The starting design is a nanobody that sits against the strands and a neighbouring helix of an archaeal PAS domain-containing protein.

Target: MAKQESKTQHEELIKGVYEQLKEVLEESKQAIYIYYDDTHKICNQRFASLLGYKSVEEWSAVNKPFTEAFVNDESQEILVTTYRNAMEDKIGSDIEVSWKKKTGESVRTKVIMVPISHNGELLALHFISKI

Starting nanobody: AVQLQASGGGFVQPGGSLRLSCAASGFTFSKYVMGWFRQAPGKEREFVSAIIVLVDASYYADSVKGRFTISRDNSKNTVYLQMNSLRAEDTATYYCAATDLVDFSSRSGYDYWGQGTQVTVSS

Structure prediction before any mutation:
Amino acid sequence: MAKQESKTQHEELIKGVYEQLKEVLEESKQAIYIYYDDTHKICNQRFASLLGYKSVEEWSAVNKPFTEAFVNDESQEILVTTYRNAMEDKIGSDIEVSWKKKTGESVRTKVIMVPISHNGELLALHFISKI
Amino acid sequence: AVQLQASGGGFVQPGGSLRLSCAASGFTFSKYVMGWFRQAPGKEREFVSAIIVLVDASYYADSVKGRFTISRDNSKNTVYLQMNSLRAEDTATYYCAATDLVDFSSRSGYDYWGQGTQVTVSS
């Protein structure tokens, strides 16, 4: 009961965040994704395309742990550590990440990770640029 | 017309503090990213800090993290840069800038720029 109600609240959370940031997601020339947890994430088309996915929906539907699905081994620890620190300190940070594309190819980018709040919940907003 | 008015610069000893202000007009403040950049003589303009006004989210260059704090006052359409523990290498002209969409850590991502305000840190 509590877990199922929490999942419904998280789905409403991600929809509300999308509506708040819709113009940024649709109009930015950067690849962007927003992460709450492995099953509640959204991105813009530029990010989906960067990783070789046909659509935002295809990318969002991936049912694996985030780092296992999208991040090469050499970048997994730094991404997780940066995420934890950013959420704890509520201050943005930047790193370089080696991404695993759907095709199996790698792409290395700069990532600016920024914690954001929506209705008392904390999420990670990411801006992606090529090195 | 978009206008950005930076102020609050001055002369300060190492270890001191200053607070910069950037008053904005001519756009919907809440839809913008506001940034601070600085330029020392003979160097390129470099990123200092930005705030995503809509979500009150801030980001800092590594060189100022922990010492500088960016903030906003939506009622005054103003962003602030509180600069603490100032060092000689912080001496520069500080510029505020605004962009509505793009790479906010890059100078080329900003559409609008204010006049600079001078910060001098010296014994």

In CDR2, I52, V55 and Y59 cover a hydrophobic target patch formed by I112, V114, I116 and F127, joined by F104 from CDR3. Binder S58 pairs its backbone with target G92, and binder K31 forms a salt bridge with target E23.

Numbering is sequential along each chain, not an antibody scheme, and mutations are always in the binder. Every structure here, and every gain, loss or lack of change, is computed rather than measured. The parent is the best design so far.

## Trial 1

A57 in CDR2 grazes target V114, P115 and I116, while D103 in CDR3 hydrogen-bonds through its backbone to target Q30. What do A57L and D103N do?

Prediction: They are predicted to diminish binding sharply, leaving no reliable pose. Leucine may crowd the strand, or the lost charge may matter.

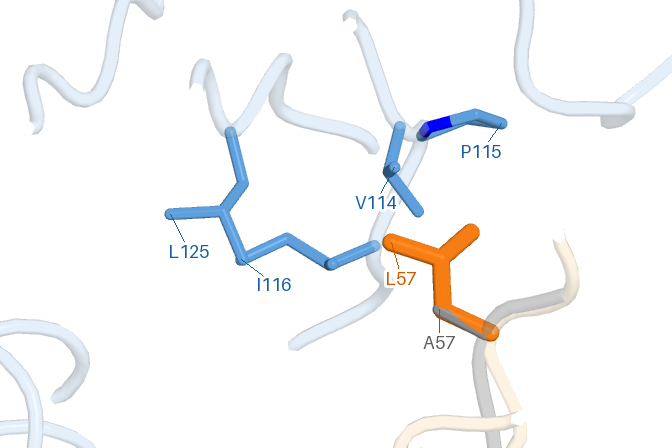
A57L laid onto the parent's pose, with the old side chain gray, the new one orange and target V114, P115, I116 and L125 blue. Dashes in these pictures mark polar contacts in a single prediction; the discussion ignores those that don't recur across predictions.

## Trial 2

V55 in CDR2 rests on target I116. What happens with V55P plus D103S, beside target Q30?

Prediction: Modelled binding is greatly diminished, and the nanobody cannot be placed confidently. Proline may distort CDR2, though either mutation could be responsible.

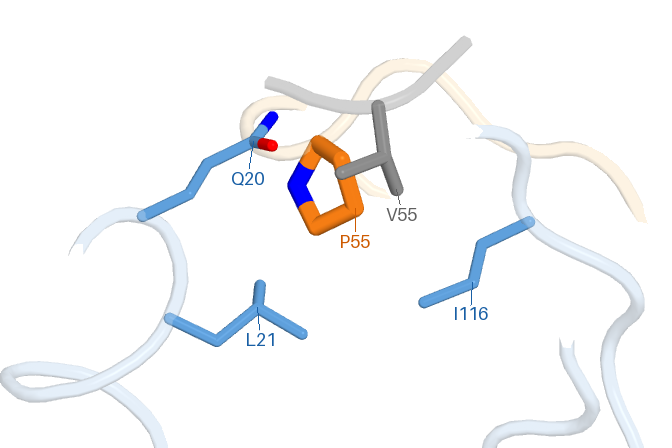
V55P beside target Q20, L21 and I116.

## Trial 3

I52 contacts target V114 and F127. Y59 lies across target G92, S93, D94 and I112, hydrogen-bonding to D94. How do I52T and Y59R fare?

Prediction: The pair is expected to diminish binding severely. No dependable pose emerges, perhaps because polar replacements cover the hydrophobic patch poorly.

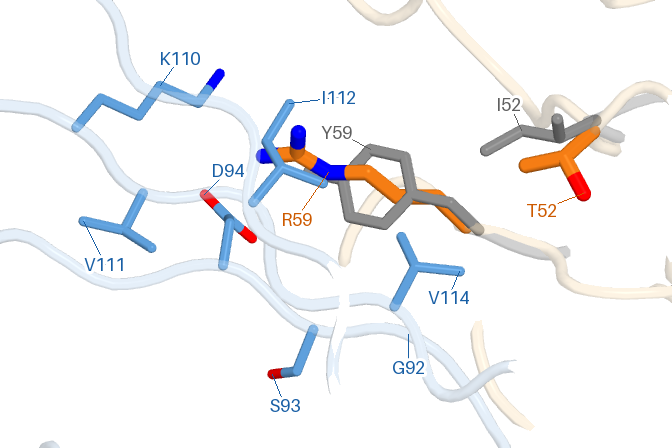
I52T and Y59R on the parent's pose, near target G92, D94, I112 and V114.

## Trial 4

V55I adds a carbon to the side chain resting on target I116. Does it matter?

Prediction: Computed binding is essentially unchanged, and the parent keeps valine. Isoleucine also meets target I116, apparently adding little.

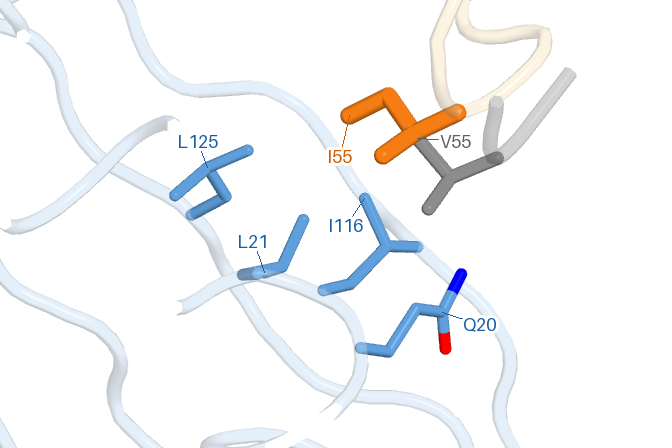
V55I among target Q20, L21, I116 and L125.

## Trial 5

In CDR3, L101 brushes target V24 and S28, and S105 skims target K110 and I112. What follows from L101N and S105R?

Prediction: They are predicted to diminish binding greatly, with no trustworthy placement. Asparagine gives up hydrophobic surface, and arginine may repel target K110.

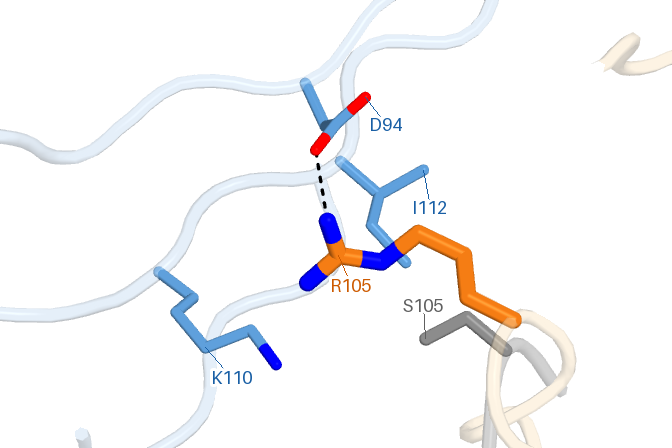
S105R near target D94, K110 and I112.

## Trial 6

I52 and F104 both lean on target F127, and on V114 and I112 respectively. What about I52R with F104P?

Prediction: Expected binding diminishes steeply, and the pose becomes uncertain. Placing a charge on the hydrophobic patch while removing an aromatic ring probably spoils the fit.

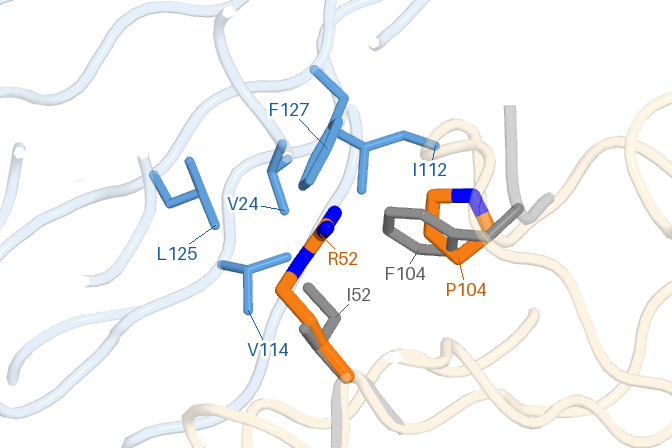
I52R and F104P on the parent's pose, near target I112, V114 and F127.

## Trial 7

L101 only just reaches target V24 and S28, as V102 does target Q30. What do L101F and V102S change?

Prediction: They are predicted to boost binding and enter the parent. F101 settles against target V24 and S28, its backbone hydrogen-bonding to S28, while A57 closes onto target V114. The ring likely fills spare room by the helix, and serine may suit the polar K29 and Q30 it grazes on the target.

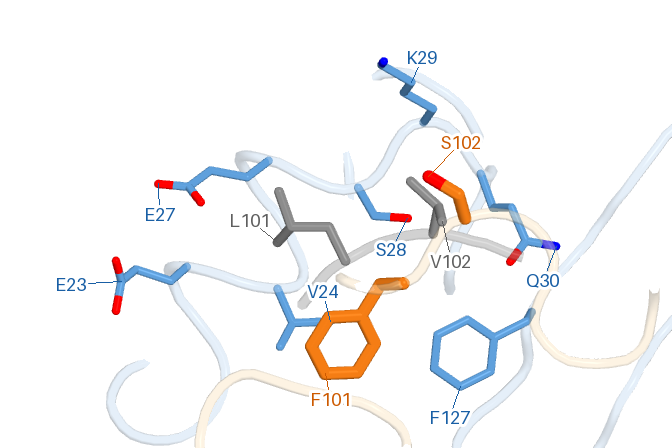
L101F and V102S beside target V24, S28, K29 and Q30.

## Trial 8

I52 now rests on target F127, and L54 lightly touches target Q20, L21 and V24. How do I52L and L54H compare?

Prediction: Together they diminish modelled binding. L52 keeps target F127, and H54 gains packing and hydrogen bonds with target Q20, so the contacts do not explain the loss.

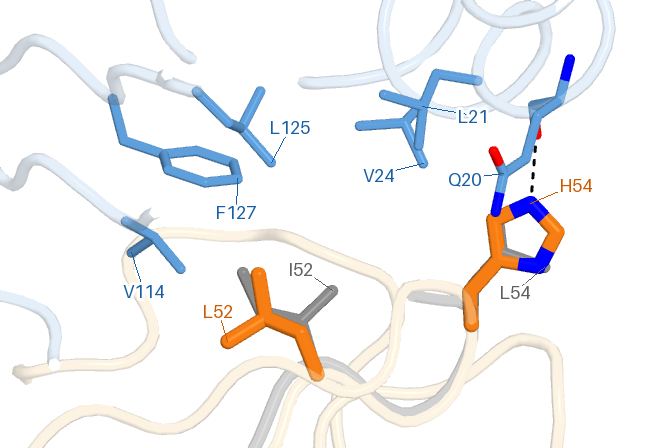
I52L and L54H near target Q20, V24, V114 and F127.

## Trial 9

Y59 hydrogen-bonds to target D94, and S105 now does so to target K110. What is the effect of Y59E and S105V?

Prediction: Binding is expected to diminish sharply. V105 meets target I112 and D103 gains a salt bridge with target K110, but E59 loses target I112. Despite new hydrogen bonds, its negative charge beside target D94 is probably costly.

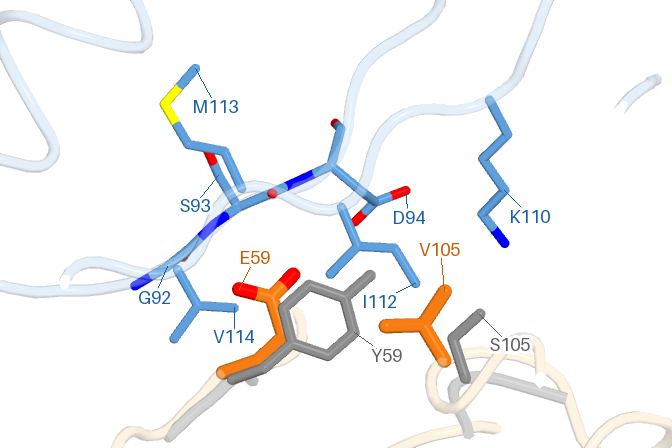
Y59E and S105V with target S93, D94, K110 and I112.

## Trial 10

L54 sits loosely by target Q20, and S105 bonds to target K110. What comes of L54I and S105T?

Prediction: These mutations boost computed binding and are carried forward. I54 presses on target Q20 and hydrogen-bonds to it through its backbone. T105 keeps the bond to target K110 and reaches I112. Closer packing may outweigh losses elsewhere, including S58's pairing with target G92.

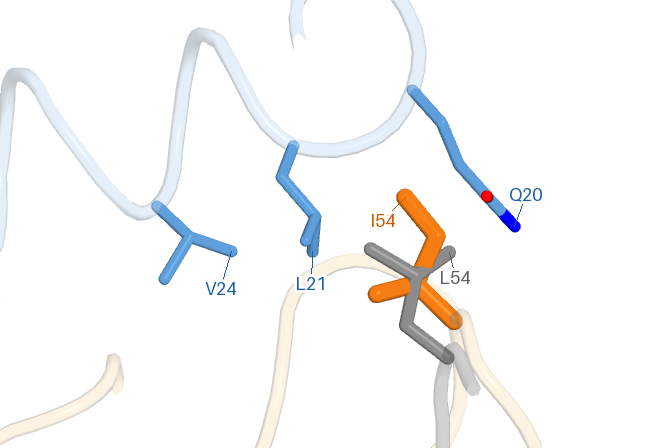
L54I beside target Q20, L21 and V24.

## Trial 11

D103's backbone bonds to target Q30, while T105 contacts target K110 and I112. What do D103E and T105S do?

Prediction: The pair is predicted to diminish binding. E103 loses the hydrogen bond, and S105 keeps target K110 but gives up I112. In this parent, those losses may loosen CDR3.

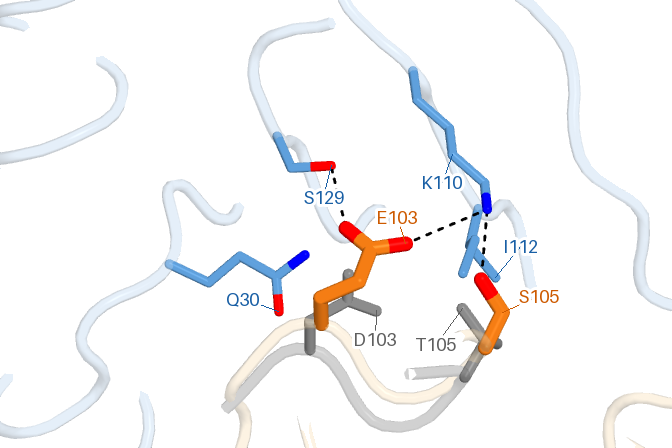
D103E and T105S near target Q30, K110, I112 and S129.

## Trial 12

A57 skirts target V114, P115 and I116, and D100 in CDR3 grazes target S28. How do A57V and D100N fare?

Prediction: Modelled binding diminishes greatly. V57 meets target V114 and N100 stays peripheral, while I54 trades target Q20 for V24. Added bulk may displace CDR2, though the lost charge could also matter.

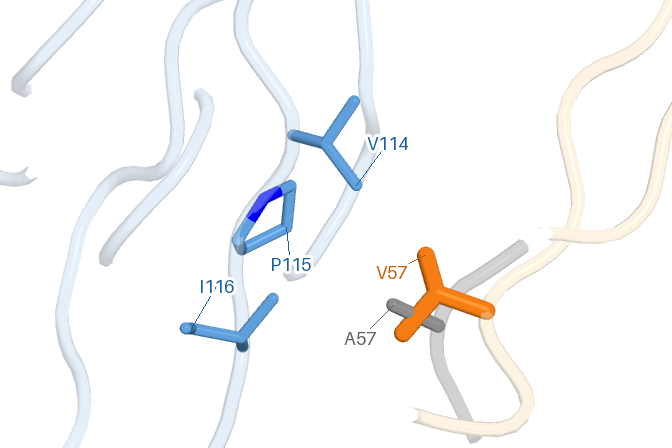
A57V against target V114, P115 and I116.

## Trial 13

I54 lies on target Q20. F101 contacts target V24 and F127 and bonds to S28. What happens with I54S and F101L?

Prediction: They are expected to diminish binding severely. S54 keeps only the backbone bond to target Q20, and L101 rests on target E27 and S28 instead. Reduced hydrophobic burial is a likely cause.

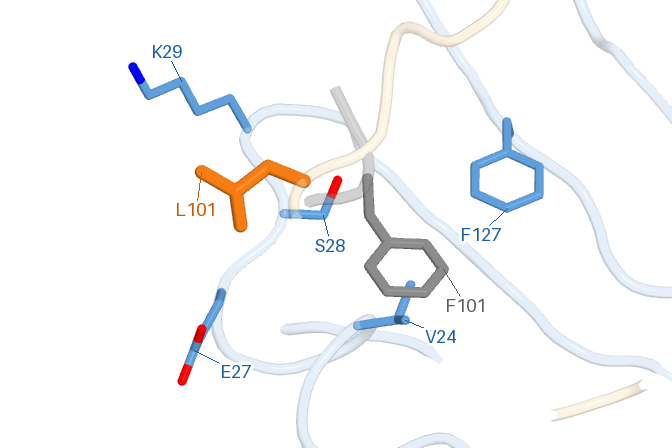
F101L near target V24, E27, S28 and F127.

## Trial 14

D103 bonds through its backbone to target Q30, while S108 in CDR3 has no lasting target contact. What about D103E with S108G?

Prediction: This pair is predicted to boost binding and joins the parent. The pose shifts, and E103 forms a salt bridge with target K29. I54, V55 and A57 now rest on target V24, L125 and V114 respectively. G108 makes no steady contact, but its flexibility may let the loop reseat.

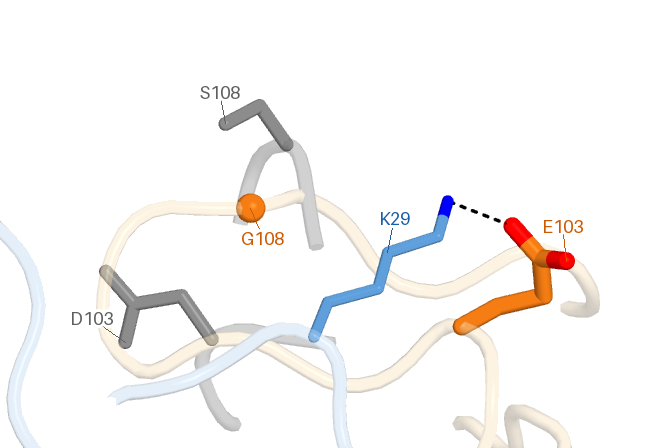
D103E and S108G with target K29, the old binder laid onto the new pose.

## Trial 15

A57 sits on target V114, and E103 pairs with target K29. What follows from A57R and E103R?

Prediction: The arginines sharply diminish computed binding. R57 adds contacts with target P115 and I116, but the salt bridge disappears, as does F104's backbone bond to target Q30. Positive charge beside target K29 is plausibly unfavorable.

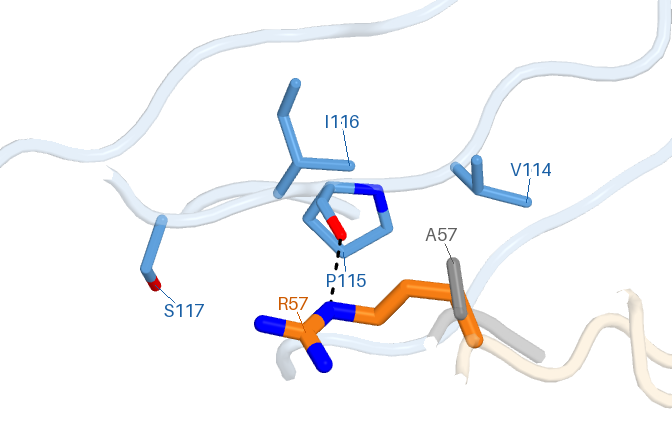
A57R along target V114, P115, I116 and S117.

## Trial 16

F101 covers target V24, S28 and F127, while F104 touches target I112 and bonds to Q30. How do F101L and F104Y compare?

Prediction: Binding is predicted to diminish greatly. L101 loses target S28, and Y104 lies on target I112 and F127 without the Q30 bond. Y60 also loses its backbone pairing with target G92. As in trial 13, leucine may be too small, though tyrosine's hydroxyl could contribute.

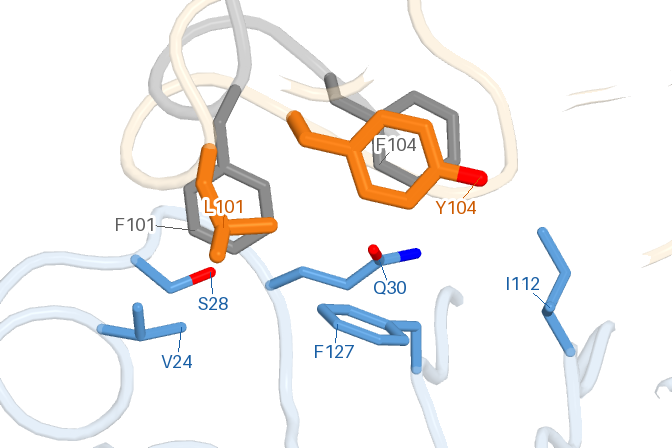
F101L and F104Y among target V24, S28, Q30, I112 and F127.

## Trial 17

Y59 spans target G92, S93, D94, I112 and V114. What does Y59N do alone?

Prediction: It diminishes expected binding steeply. N59 hydrogen-bonds to target D94 but packs only against G92, and neighbouring CDR2 contacts rearrange. A hydrogen bond apparently cannot replace the ring's broad surface.

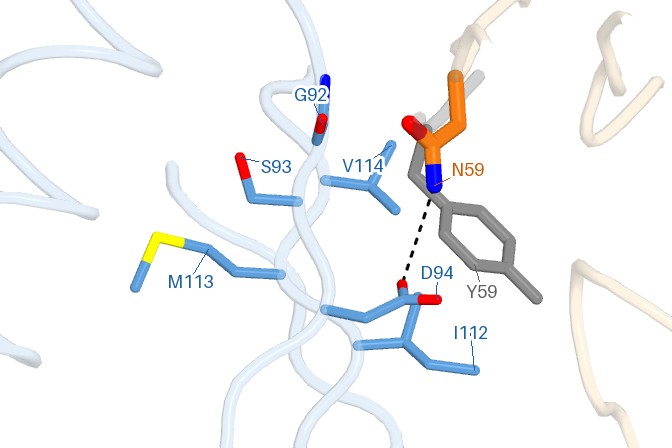
Y59N near target G92, S93, D94, I112 and V114.

## Trial 18

T105 now leans on target Q30. What happens when T105S removes its methyl group?

Prediction: The mutation is predicted to boost binding and is kept. S105 merely brushes target I112, but F101 gains target E27, E103 meets target Q30, and S106 hydrogen-bonds to target D94. In the shifted pose, the smaller residue may let its neighbours settle.

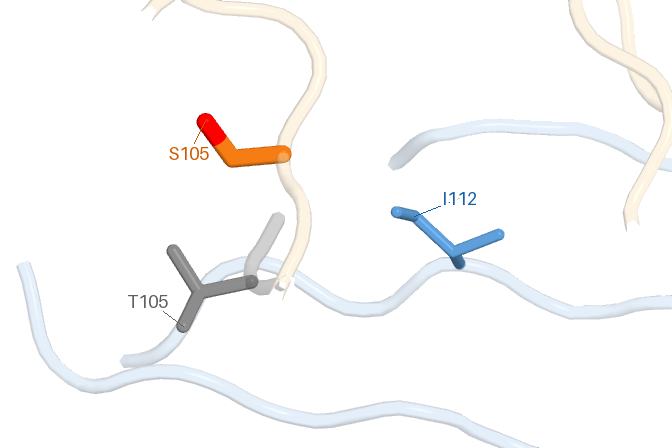
T105S beside target I112, the old binder laid onto the new pose.

## What this target wants

The best design carries L54I, L101F, V102S, D103E and S108G, which together are predicted to boost binding greatly over the start.

Final nanobody: AVQLQASGGGFVQPGGSLRLSCAASGFTFSKYVMGWFRQAPGKEREFVSAIIVIVDASYYADSVKGRFTISRDNSKNTVYLQMNSLRAEDTATYYCAATDFSEFSSRGGYDYWGQGTQVTVSS

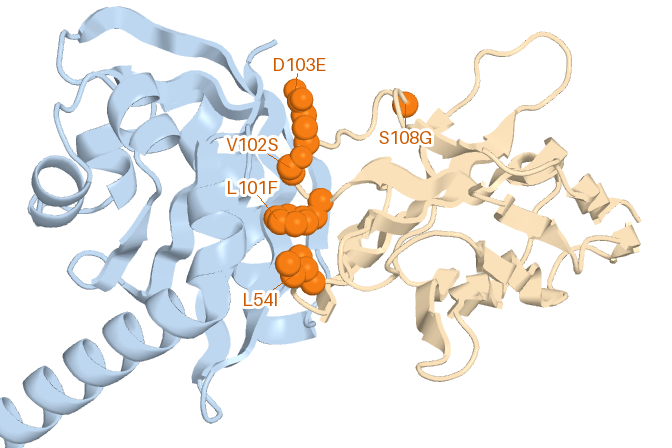
The final complex, with the target pale blue, the binder pale orange and side chains that differ from the start as orange spheres.

The predictions favor broad hydrophobic coverage of the target's strands by binder Y59, I52 and F104, with the most direct evidence for Y59's ring. Along the target helix, they favor aromatic F101 and branched aliphatic residues at binder positions 54 and 55. Polar contacts surround this core: binder K31 pairs with target E23, the backbones of S58 and Y60 bond to target G92, and CDR3 bonds to the target's S28 to Q30 loop.

They also favor an acidic residue at binder position 103 and small ones at 57, 105 and 108, although context matters. The final design differs from the rejected variant of trial 11 only by S108G, so a residue with no steady target contact can decide whether other mutations pay off.

The predictions argue against removing the aromatic rings, putting proline in the contact loops, enlarging A57, or placing like charges near target D94, K29 or K110. Most of these cautions come from paired mutations, so each individual effect remains an inference.